Engineer: The target is a rhodanese-like domain-containing protein from Actinomycetes, possibly just one domain of it.

Target sequence: MRVLSLSGSAVENRPVAPWRAHPVRDAWIELDALRGIDCSAGNLVCALPPAAFWGTEPTRYTRRGHIPGSVNVPARELFSDDGLIRPPAEIAQRYRDAGTDLGREVILYCGGGISATVNALALAAAGVENVRVYDGSLEEWSADPTLPLLVGYSEGGRR

Starting minibinder sequence: METPKEIAEKFQSFFELFKLFDDDDRKFPKSARKKLKKKRSEDFQEMLELIREARRKKRKKEE

Co-folded model of the target and the binder:
Amino acid sequence: MRVLSLSGSAVENRPVAPWRAHPVRDAWIELDALRGIDCSAGNLVCALPPAAFWGTEPTRYTRRGHIPGSVNVPARELFSDDGLIRPPAEIAQRYRDAGTDLGREVILYCGGGISATVNALALAAAGVENVRVYDGSLEEWSADPTLPLLVGYSEGGRR
Amino acid sequence: METPKEIAEKFQSFFELFKLFDDDDRKFPKSARKKLKKKRSEDFQEMLELIREARRKKRKKEE
Repeated sequence: MRVLSLSGSAVENRPVAPWRAHPVRDAWIELDALRGIDCSAGNLVCALPPAAFWGTEPTRYTRRGHIPGSVNVPARELFSDDGLIRPPAEIAQRYRDAGTDLGREVILYCGGGISATVNALALAAAGVENVRVYDGSLEEWSADPTLPLLVGYSEGGRR
Repeated sequence: METPKEIAEKFQSFFELFKLFDDDDRKFPKSARKKLKKKRSEDFQEMLELIREARRKKRKKEE
């Protein structure tokens, strides 16, 4: 109970809810900023199940598939068969196995920006703090026909 | 819910909730998804801050 907000909650150091508001803004990225980022191979990560990532099944989104250059670390696979979250070291290894460089910023997305928060918390528990979630995810990305999406198992996909 | 154990339990509960709404969520109406997304934002930010702070303090003590 000592890592807790006891020191923060007992003291009115700043007038406004100071620290909580700022970390919130750092945890998200929006479309315009995402399009301006150099998408390093492996550091744009899709949290959807493989079938949705590869676009082999219909979805509720305008177009199926994944953002070019992204890799797949499904949120569901971060839990063991017992339903327990996997240990932090295994979480980190799964990202590395997918090709993610955990020393660089990791940007997460999914379909509606919900599942990706699971991945972000798992990474935080593994000590990876340079992580943001693309809130609009495929619901937004797929609706804009000027934005590329790839289907199929081709990892070296086109733009 | 400030102890390491309480943080871990909330973390696990958060994962169980969002695991149910993983992937496509075609089963759920749009209004239910919007409610989940709002709760997601509130709980996610709180949990992220708690986890990061806990790890930062642990790192300082081990140094």

Analyst: All structures here are computed, and every change in binding is a prediction rather than a measurement.

Engineer: What do Phe15Ile and Asp23Gln do in the binder's first helix?

Analyst: The variant scores about level with the start, which remains the current lead. The pose shifts, but Ile15 rests against the target's Phe79 as the phenylalanine does, so that contact needs no binder ring. Gln23 gives up the aspartate's contact with the target's Leu48.

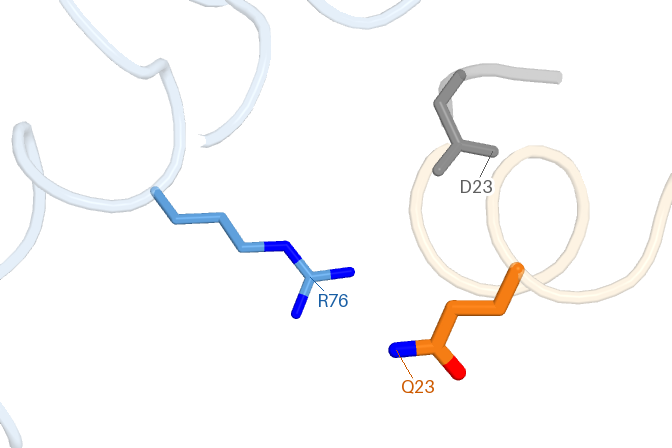
Asp23Gln near the target's Arg76, with the old binder overlaid on the new pose, the old side chain gray, the new one orange and target residues blue. Dashes in these pictures mark polar contacts in a single prediction; only those that persist from model to model count as bonds in the text.

Engineer: What about Gln12Met with Lys37His?

Analyst: That comes out behind in the prediction, with no reliable placement of the binder. In the current lead, Gln12 hydrogen-bonds to the backbone of the target's Gly83. Lys37, in the second helix, forms a salt bridge with the target's Asp135 and hydrogen-bonds to the backbone there and at Gly112. A shorter, mostly neutral histidine probably cannot do the same, though either edit could be responsible.

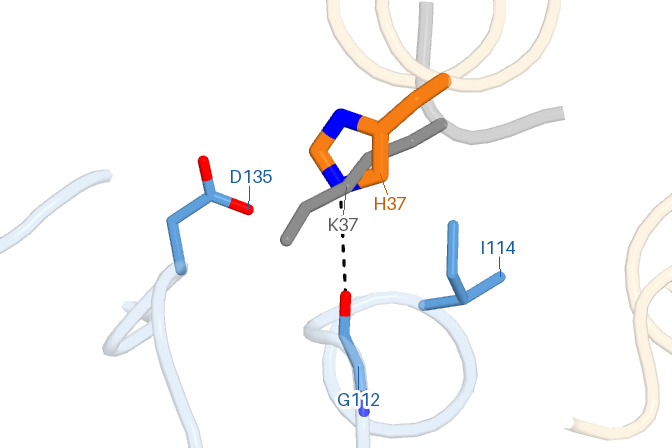
Lys37His with the target's Gly112, Ile114 and Asp135.

Engineer: And Glu2Phe, Phe44Met and Lys57Val?

Analyst: They score below the current lead. Binder positions 2 and 57 make no lasting contact either way. Phe44, in the second helix, covers the target's Ala27, Trp28, Thr117, Ala120, Leu121 and Val133, and methionine loses both alanines. The pose moves, and the binder's Arg52 loses its hydrogen bond to the backbone of the target's Glu129. A broad ring plausibly fills this largely nonpolar patch better.

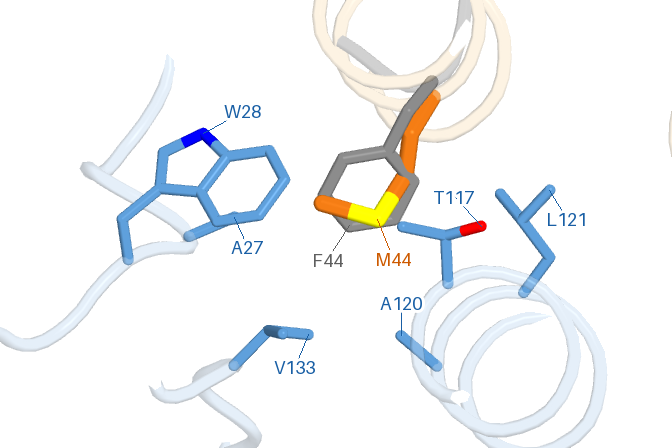
Phe44Met among target residues including Trp28, Thr117 and Leu121.

Engineer: How does Glu2Gln with Lys37Asn fare?

Analyst: It falls behind in the prediction. Asn37 still touches the target's Ile114, but the salt bridge and backbone hydrogen bonds are gone, and small gains elsewhere do not compensate. Since binder position 2 stays out of contact, losing lysine's reach and charge is the likelier cause.

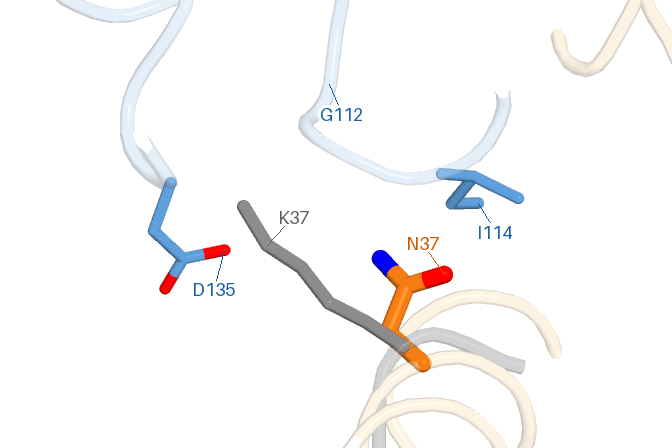
Lys37Asn beside the target's Gly112, Ile114 and Asp135.

Engineer: Take Arg33Thr, Arg40Leu and Arg55Phe, all in the second helix.

Analyst: Together they score far below the current lead, and the docking is uncertain. The binder's Arg40 normally pairs with the target's Asp135 and hydrogen-bonds to the Gly113 backbone, while Arg55 bonds to the target's Ala125 backbone. Neither replacement side chain can make such bonds. Removing Arg33 should ease repulsion from the target's Arg60, but any benefit is hidden.

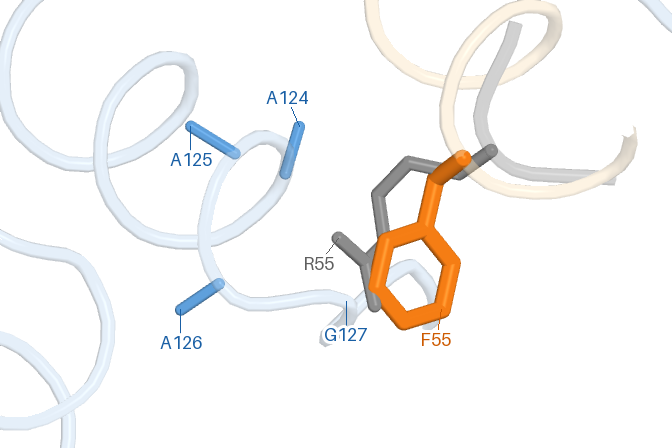
Arg55Phe by the target's Ala124, Ala125, Ala126 and Gly127.

Engineer: What happens with Glu2Ser, Asp23Ala and Arg33Glu?

Analyst: The predicted result is essentially unchanged. Glu33 trades one like-charged target neighbour, Arg60, for another, Glu139, which may explain why reversing the charge brings nothing. Ala23 only grazes the target's Arg60, Ser2 makes no stable contact, and a few contacts elsewhere drop away.

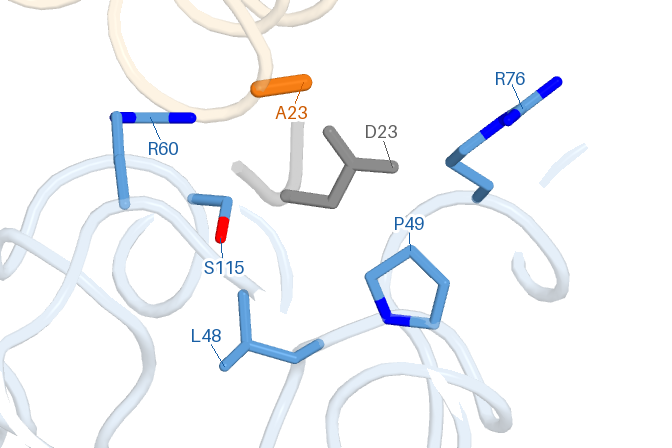
Ala23 from the Asp23Ala edit, with target residues including Leu48, Arg60 and Arg76.

Engineer: Suppose Glu2Gln is paired with Glu49Val.

Analyst: That scores on a par with the current lead. Val49, in the second helix, loses the glutamate's contact with the target's Pro23, apparently a dispensable one. The harmless showing of Glu2Gln here also points to Lys37Asn as the earlier problem.

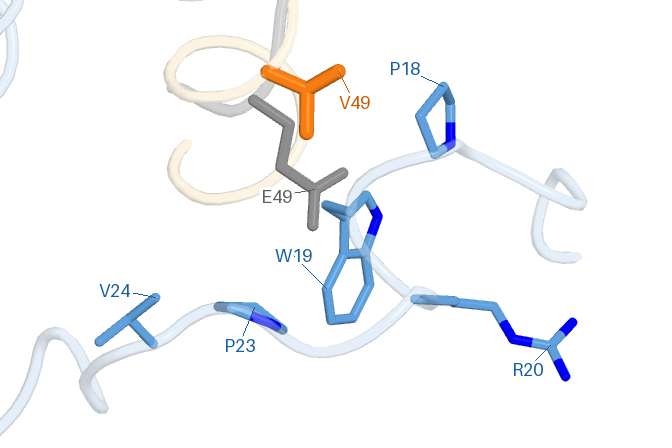
Glu49Val near target residues including Trp19, Pro23 and Val24.

Engineer: What of Phe21Ala, Arg33Lys and Phe44Pro?

Analyst: The variant comes out far behind in the prediction, without a trustworthy pose. The binder's Phe21 has no steady contact to lose, and Lys33 retains the positive charge. Pro44 is the main suspect, since it removes the ring lying against the target's Trp28 and Leu121 and lacks the backbone hydrogen a helix needs.

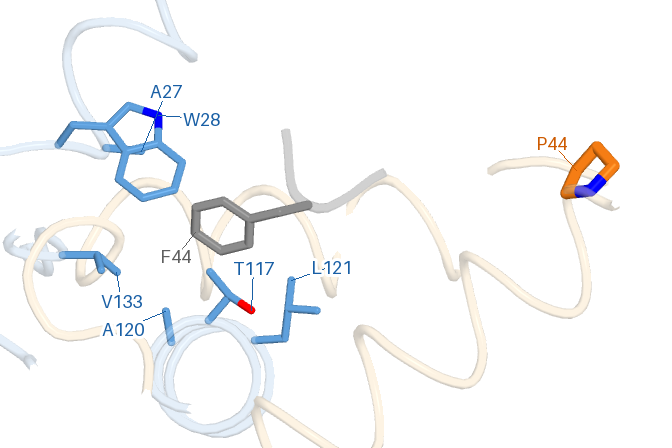
Phe44Pro overlaid on the earlier design's pose, with target residues including Trp28, Thr117 and Leu121.

Engineer: How about the neighbouring edits Phe14Leu and Phe15Lys?

Analyst: This pair scores above the start and becomes the current lead. Phe14 lies against the target's Thr117 and Leu121, whereas Leu14 just brushes Val118 and Leu121. Lys15 keeps the contact with the target's Phe79, presumably through its hydrocarbon stem. As the pose shifts, the binder's Phe11 gains the target's Phe79 and Val118, and Phe21 reaches Ile114, although the salt bridge from the binder's Asp22 to the target's Arg76 is lost. Less bulk may let the first helix settle better, but neither edit can be credited alone.

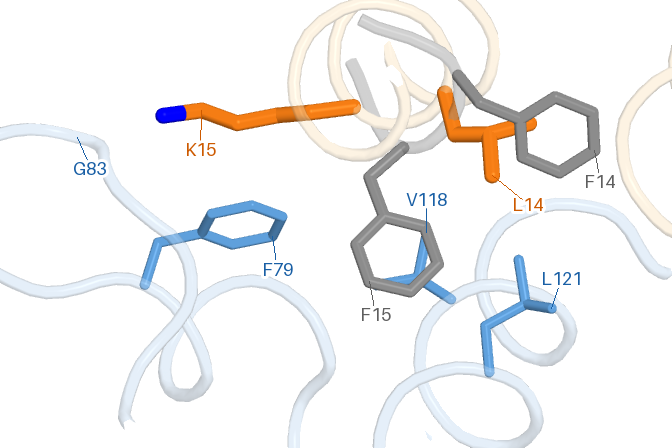
Phe14Leu and Phe15Lys with the target's Phe79, Gly83, Val118 and Leu121, the old binder overlaid on the new pose.

Engineer: On that design, what do Phe21Tyr, Arg26Asp and Met47Thr do?

Analyst: They come out ahead in the prediction, and all three join the current lead. Tyr21 keeps the ring's contacts with the target's Gly112 and Ile114, adds a hydrogen bond to Glu139, and meets Arg60 through packing and a backbone hydrogen bond. A hydroxyl seems well suited to this polar edge, though the edit is not tested alone. The binder's loop residue 26 still skims the target's Arg60, now with opposite charge, and Thr47 preserves the contact with the target's Leu121.

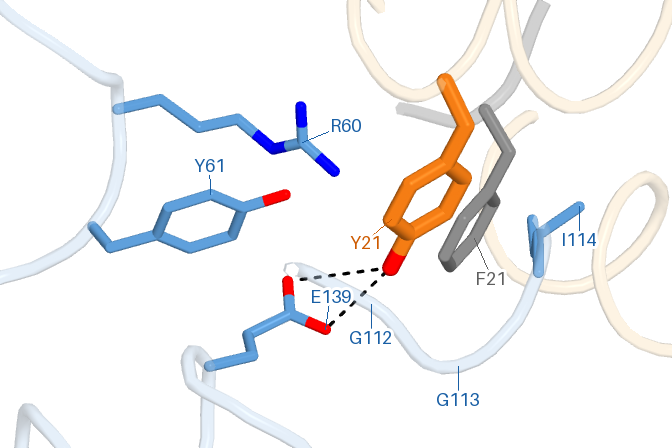
Phe21Tyr with target residues including Arg60, Gly112, Ile114 and Glu139.

Engineer: What follows from Leu14Ile, Phe44Pro and Ile51Pro?

Analyst: The variant scores far below the current lead, and its position on the target is doubtful. The binder's Leu14 makes only light contacts, but Phe44 and Ile51 both press on the target's Leu121, with Ile51 also covering Ala124 and Ala125. Two prolines probably disrupt both that packing and the helix carrying it.

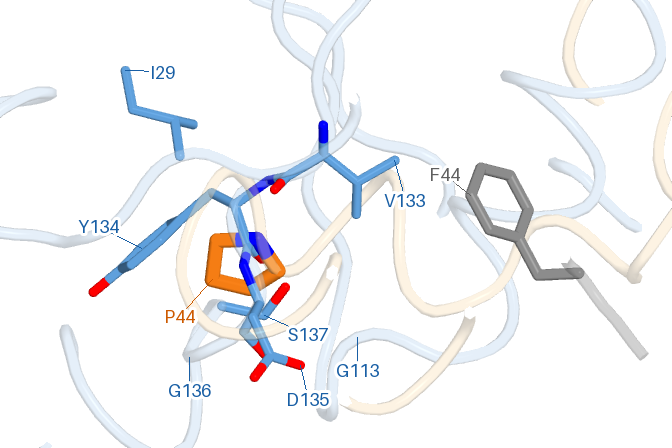
Phe44Pro overlaid on the earlier design's pose, with target residues including Gly113, Val133 and Asp135.

Engineer: And Asp24Tyr with Arg55His?

Analyst: The prediction is a near tie, so the current lead stays. Tyr24, in the binder's loop, gives up contact with the target's Arg60. His55 keeps the hydrogen bond to the target's Ala125 backbone and adds one to Ala124, suggesting that a donor other than arginine can serve here.

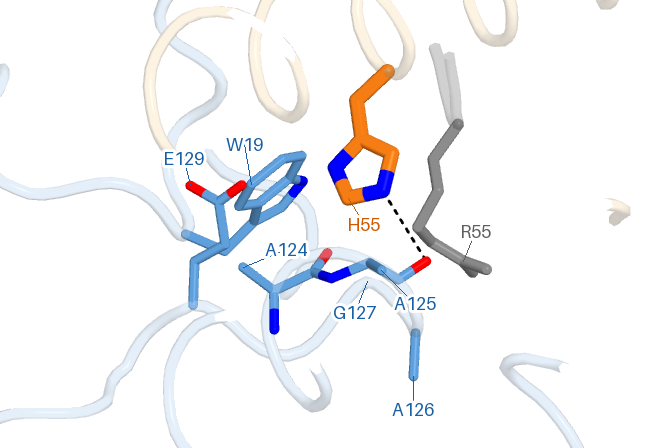
Arg55His near target residues including Ala124, Ala125 and Gly127.

Engineer: Consider Asp24Leu, Arg33Gln and Ile51Pro.

Analyst: These land far behind in the prediction, with no dependable pose. Binder positions 24 and 33, both beside the target's Arg60, tolerate other replacements. Suspicion therefore falls on Pro51, which could kink the helix where isoleucine meets the target's Leu121, Ala124 and Ala125.

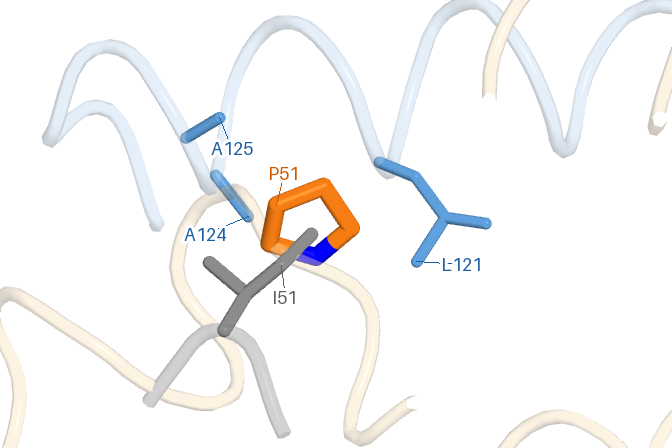
Ile51Pro overlaid on the earlier design's pose, with the target's Leu121, Ala124 and Ala125.

Engineer: Where do Phe11His, Glu49Met and Arg55His leave things?

Analyst: They score far below the current lead. Phe11 nestles among the target's Phe79, Ile85, Val118, Leu121 and Ala122, while the more polar His11 holds none of them. The binder shifts, and its Tyr21 loses the bond to the target's Glu139. His55 still bonds to the target backbone and Met49 merely brushes the target's Val24, so vacating that hydrophobic patch is the likeliest cause.

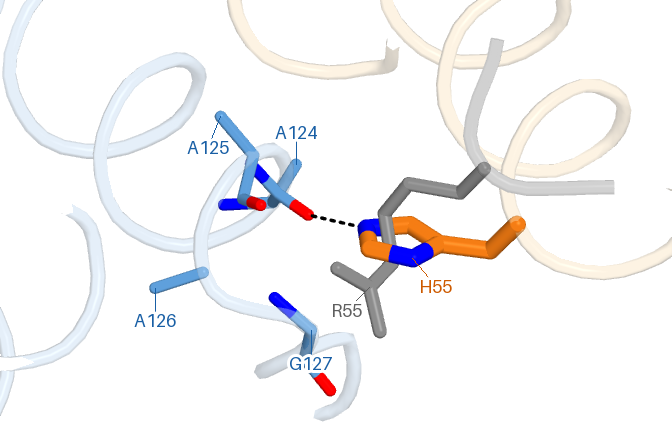
Arg55His alongside the target's Ala124, Ala125, Ala126 and Gly127.

Engineer: What about Phe11Met, Leu14Glu and Ile51Met?

Analyst: This variant also comes out far behind in the prediction. Met11 stays hydrophobic but loses the target's Phe79 and Val118. Glu14 makes no stable contact, and its charge is probably a poor match for the nonpolar surface nearby. Met51 loses the target's Leu121. With the pose altered too, the loss may be shared.

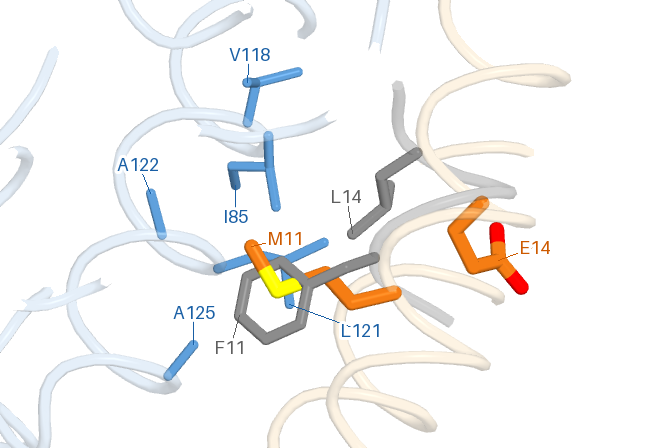
Phe11Met and Leu14Glu with target residues including Ile85, Val118 and Leu121, the old binder overlaid on the new pose.

Engineer: How do Gln12Phe, Lys15Leu and Arg40Leu compare?

Analyst: They score well below the current lead, a large drop. In a shifted pose, Phe12 exchanges the hydrogen bond to the target's Gly83 for packing on Phe79 and Val118, and Leu15 moves from the target's Phe79 to Ile114 and Val118. The binder's Phe11 loses much of its patch. Leu40 forfeits the bonds to the target's Asp135 and Gly113 and hardly reaches Ile114. Added hydrophobic contact apparently cannot replace these anchors.

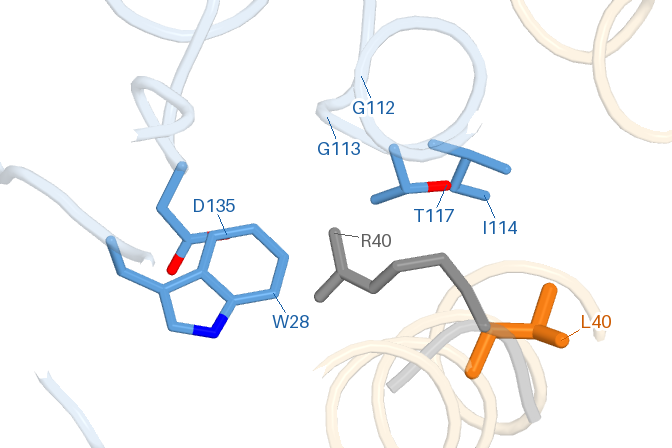
Arg40Leu with target residues including Gly113, Ile114 and Asp135.

Engineer: What do Arg33Asp, Phe44Trp and Glu49Tyr give?

Analyst: The prediction puts them far behind, with no convincing placement. Binder positions 33 and 49 accept other changes, so tryptophan may be too large for the space phenylalanine fills by the target's Trp28, Thr117 and Leu121. Without a firm pose, that remains a guess.

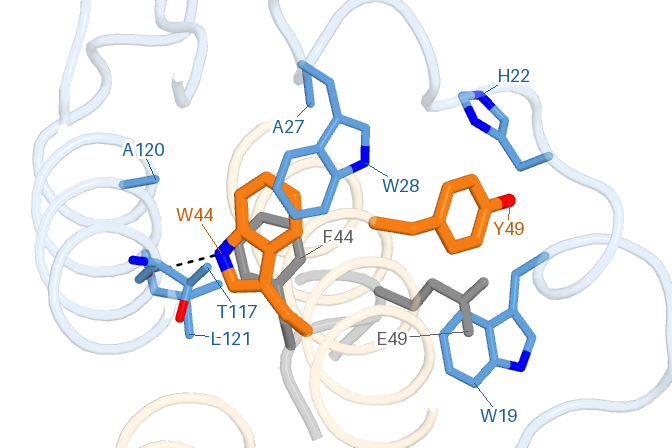
Phe44Trp and Glu49Tyr with target residues including Trp19, Trp28 and Leu121.

Engineer: And Gln12Lys, Ala32Val and Asp43Leu?

Analyst: The variant scores above the current lead and replaces it. Lys12 drops the hydrogen bond to the target's Gly83 and only grazes Phe79. Binder positions 32 and 43, in the second helix, have no lasting contact before or after. The binder's Tyr21 gains packing against the target's Glu139, but the contacts do not really explain the improvement.

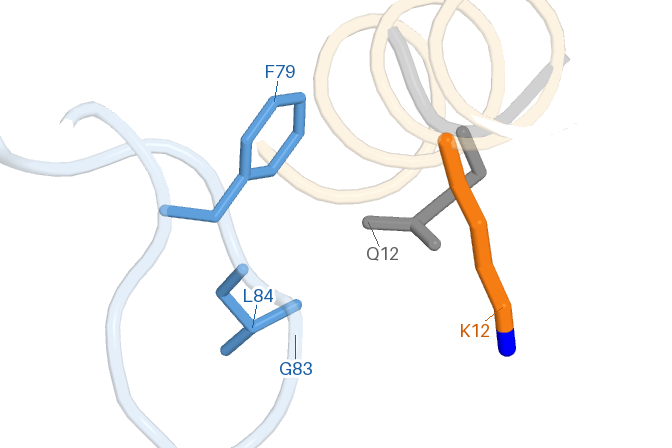
Gln12Lys near the target's Phe79, Gly83 and Leu84.

Engineer: Which design is best overall?

Analyst: That last one, which scores far above the start and has a confidently predicted interface. It carries Gln12Lys, Phe14Leu, Phe15Lys, Phe21Tyr, Arg26Asp, Ala32Val, Asp43Leu and Met47Thr.

Final sequence: METPKEIAEKFKSLKELFKLYDDDDDKFPKSVRKKLKKKRSELFQETLELIREARRKKRKKEE

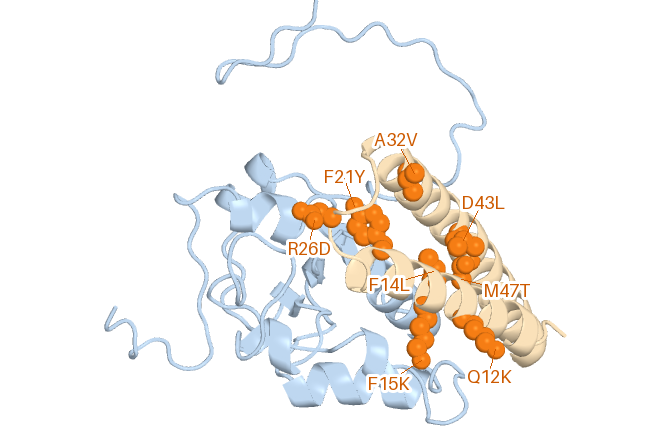
The final complex, with the target pale blue, the binder pale orange and side chains that differ from the start as orange spheres.

Engineer: What does this target want from a binder?

Analyst: The predictions favor two intact helices with well-fitted hydrophobic side chains. The binder's Phe11, Phe44 and Ile51 surround the target's Leu121, while Phe18, never edited, covers the target's Ile114 and Val118. Long, positive side chains at binder positions 37 and 40 reach the target's Asp135 and the Gly112 and Gly113 backbone. The best designs also combine leucine at binder position 14, lysine at 15, and a tyrosine at 21 that bonds to the target's Glu139.

Binder positions 2, 23, 24, 33 and 49 look more forgiving, and 55 accepts histidine. Although these lessons come from combined edits, the predictions argue against proline in the second helix, replacing the phenylalanines at 11 or 44, an acid at 14, and shorter, neutral side chains at 37 or 40.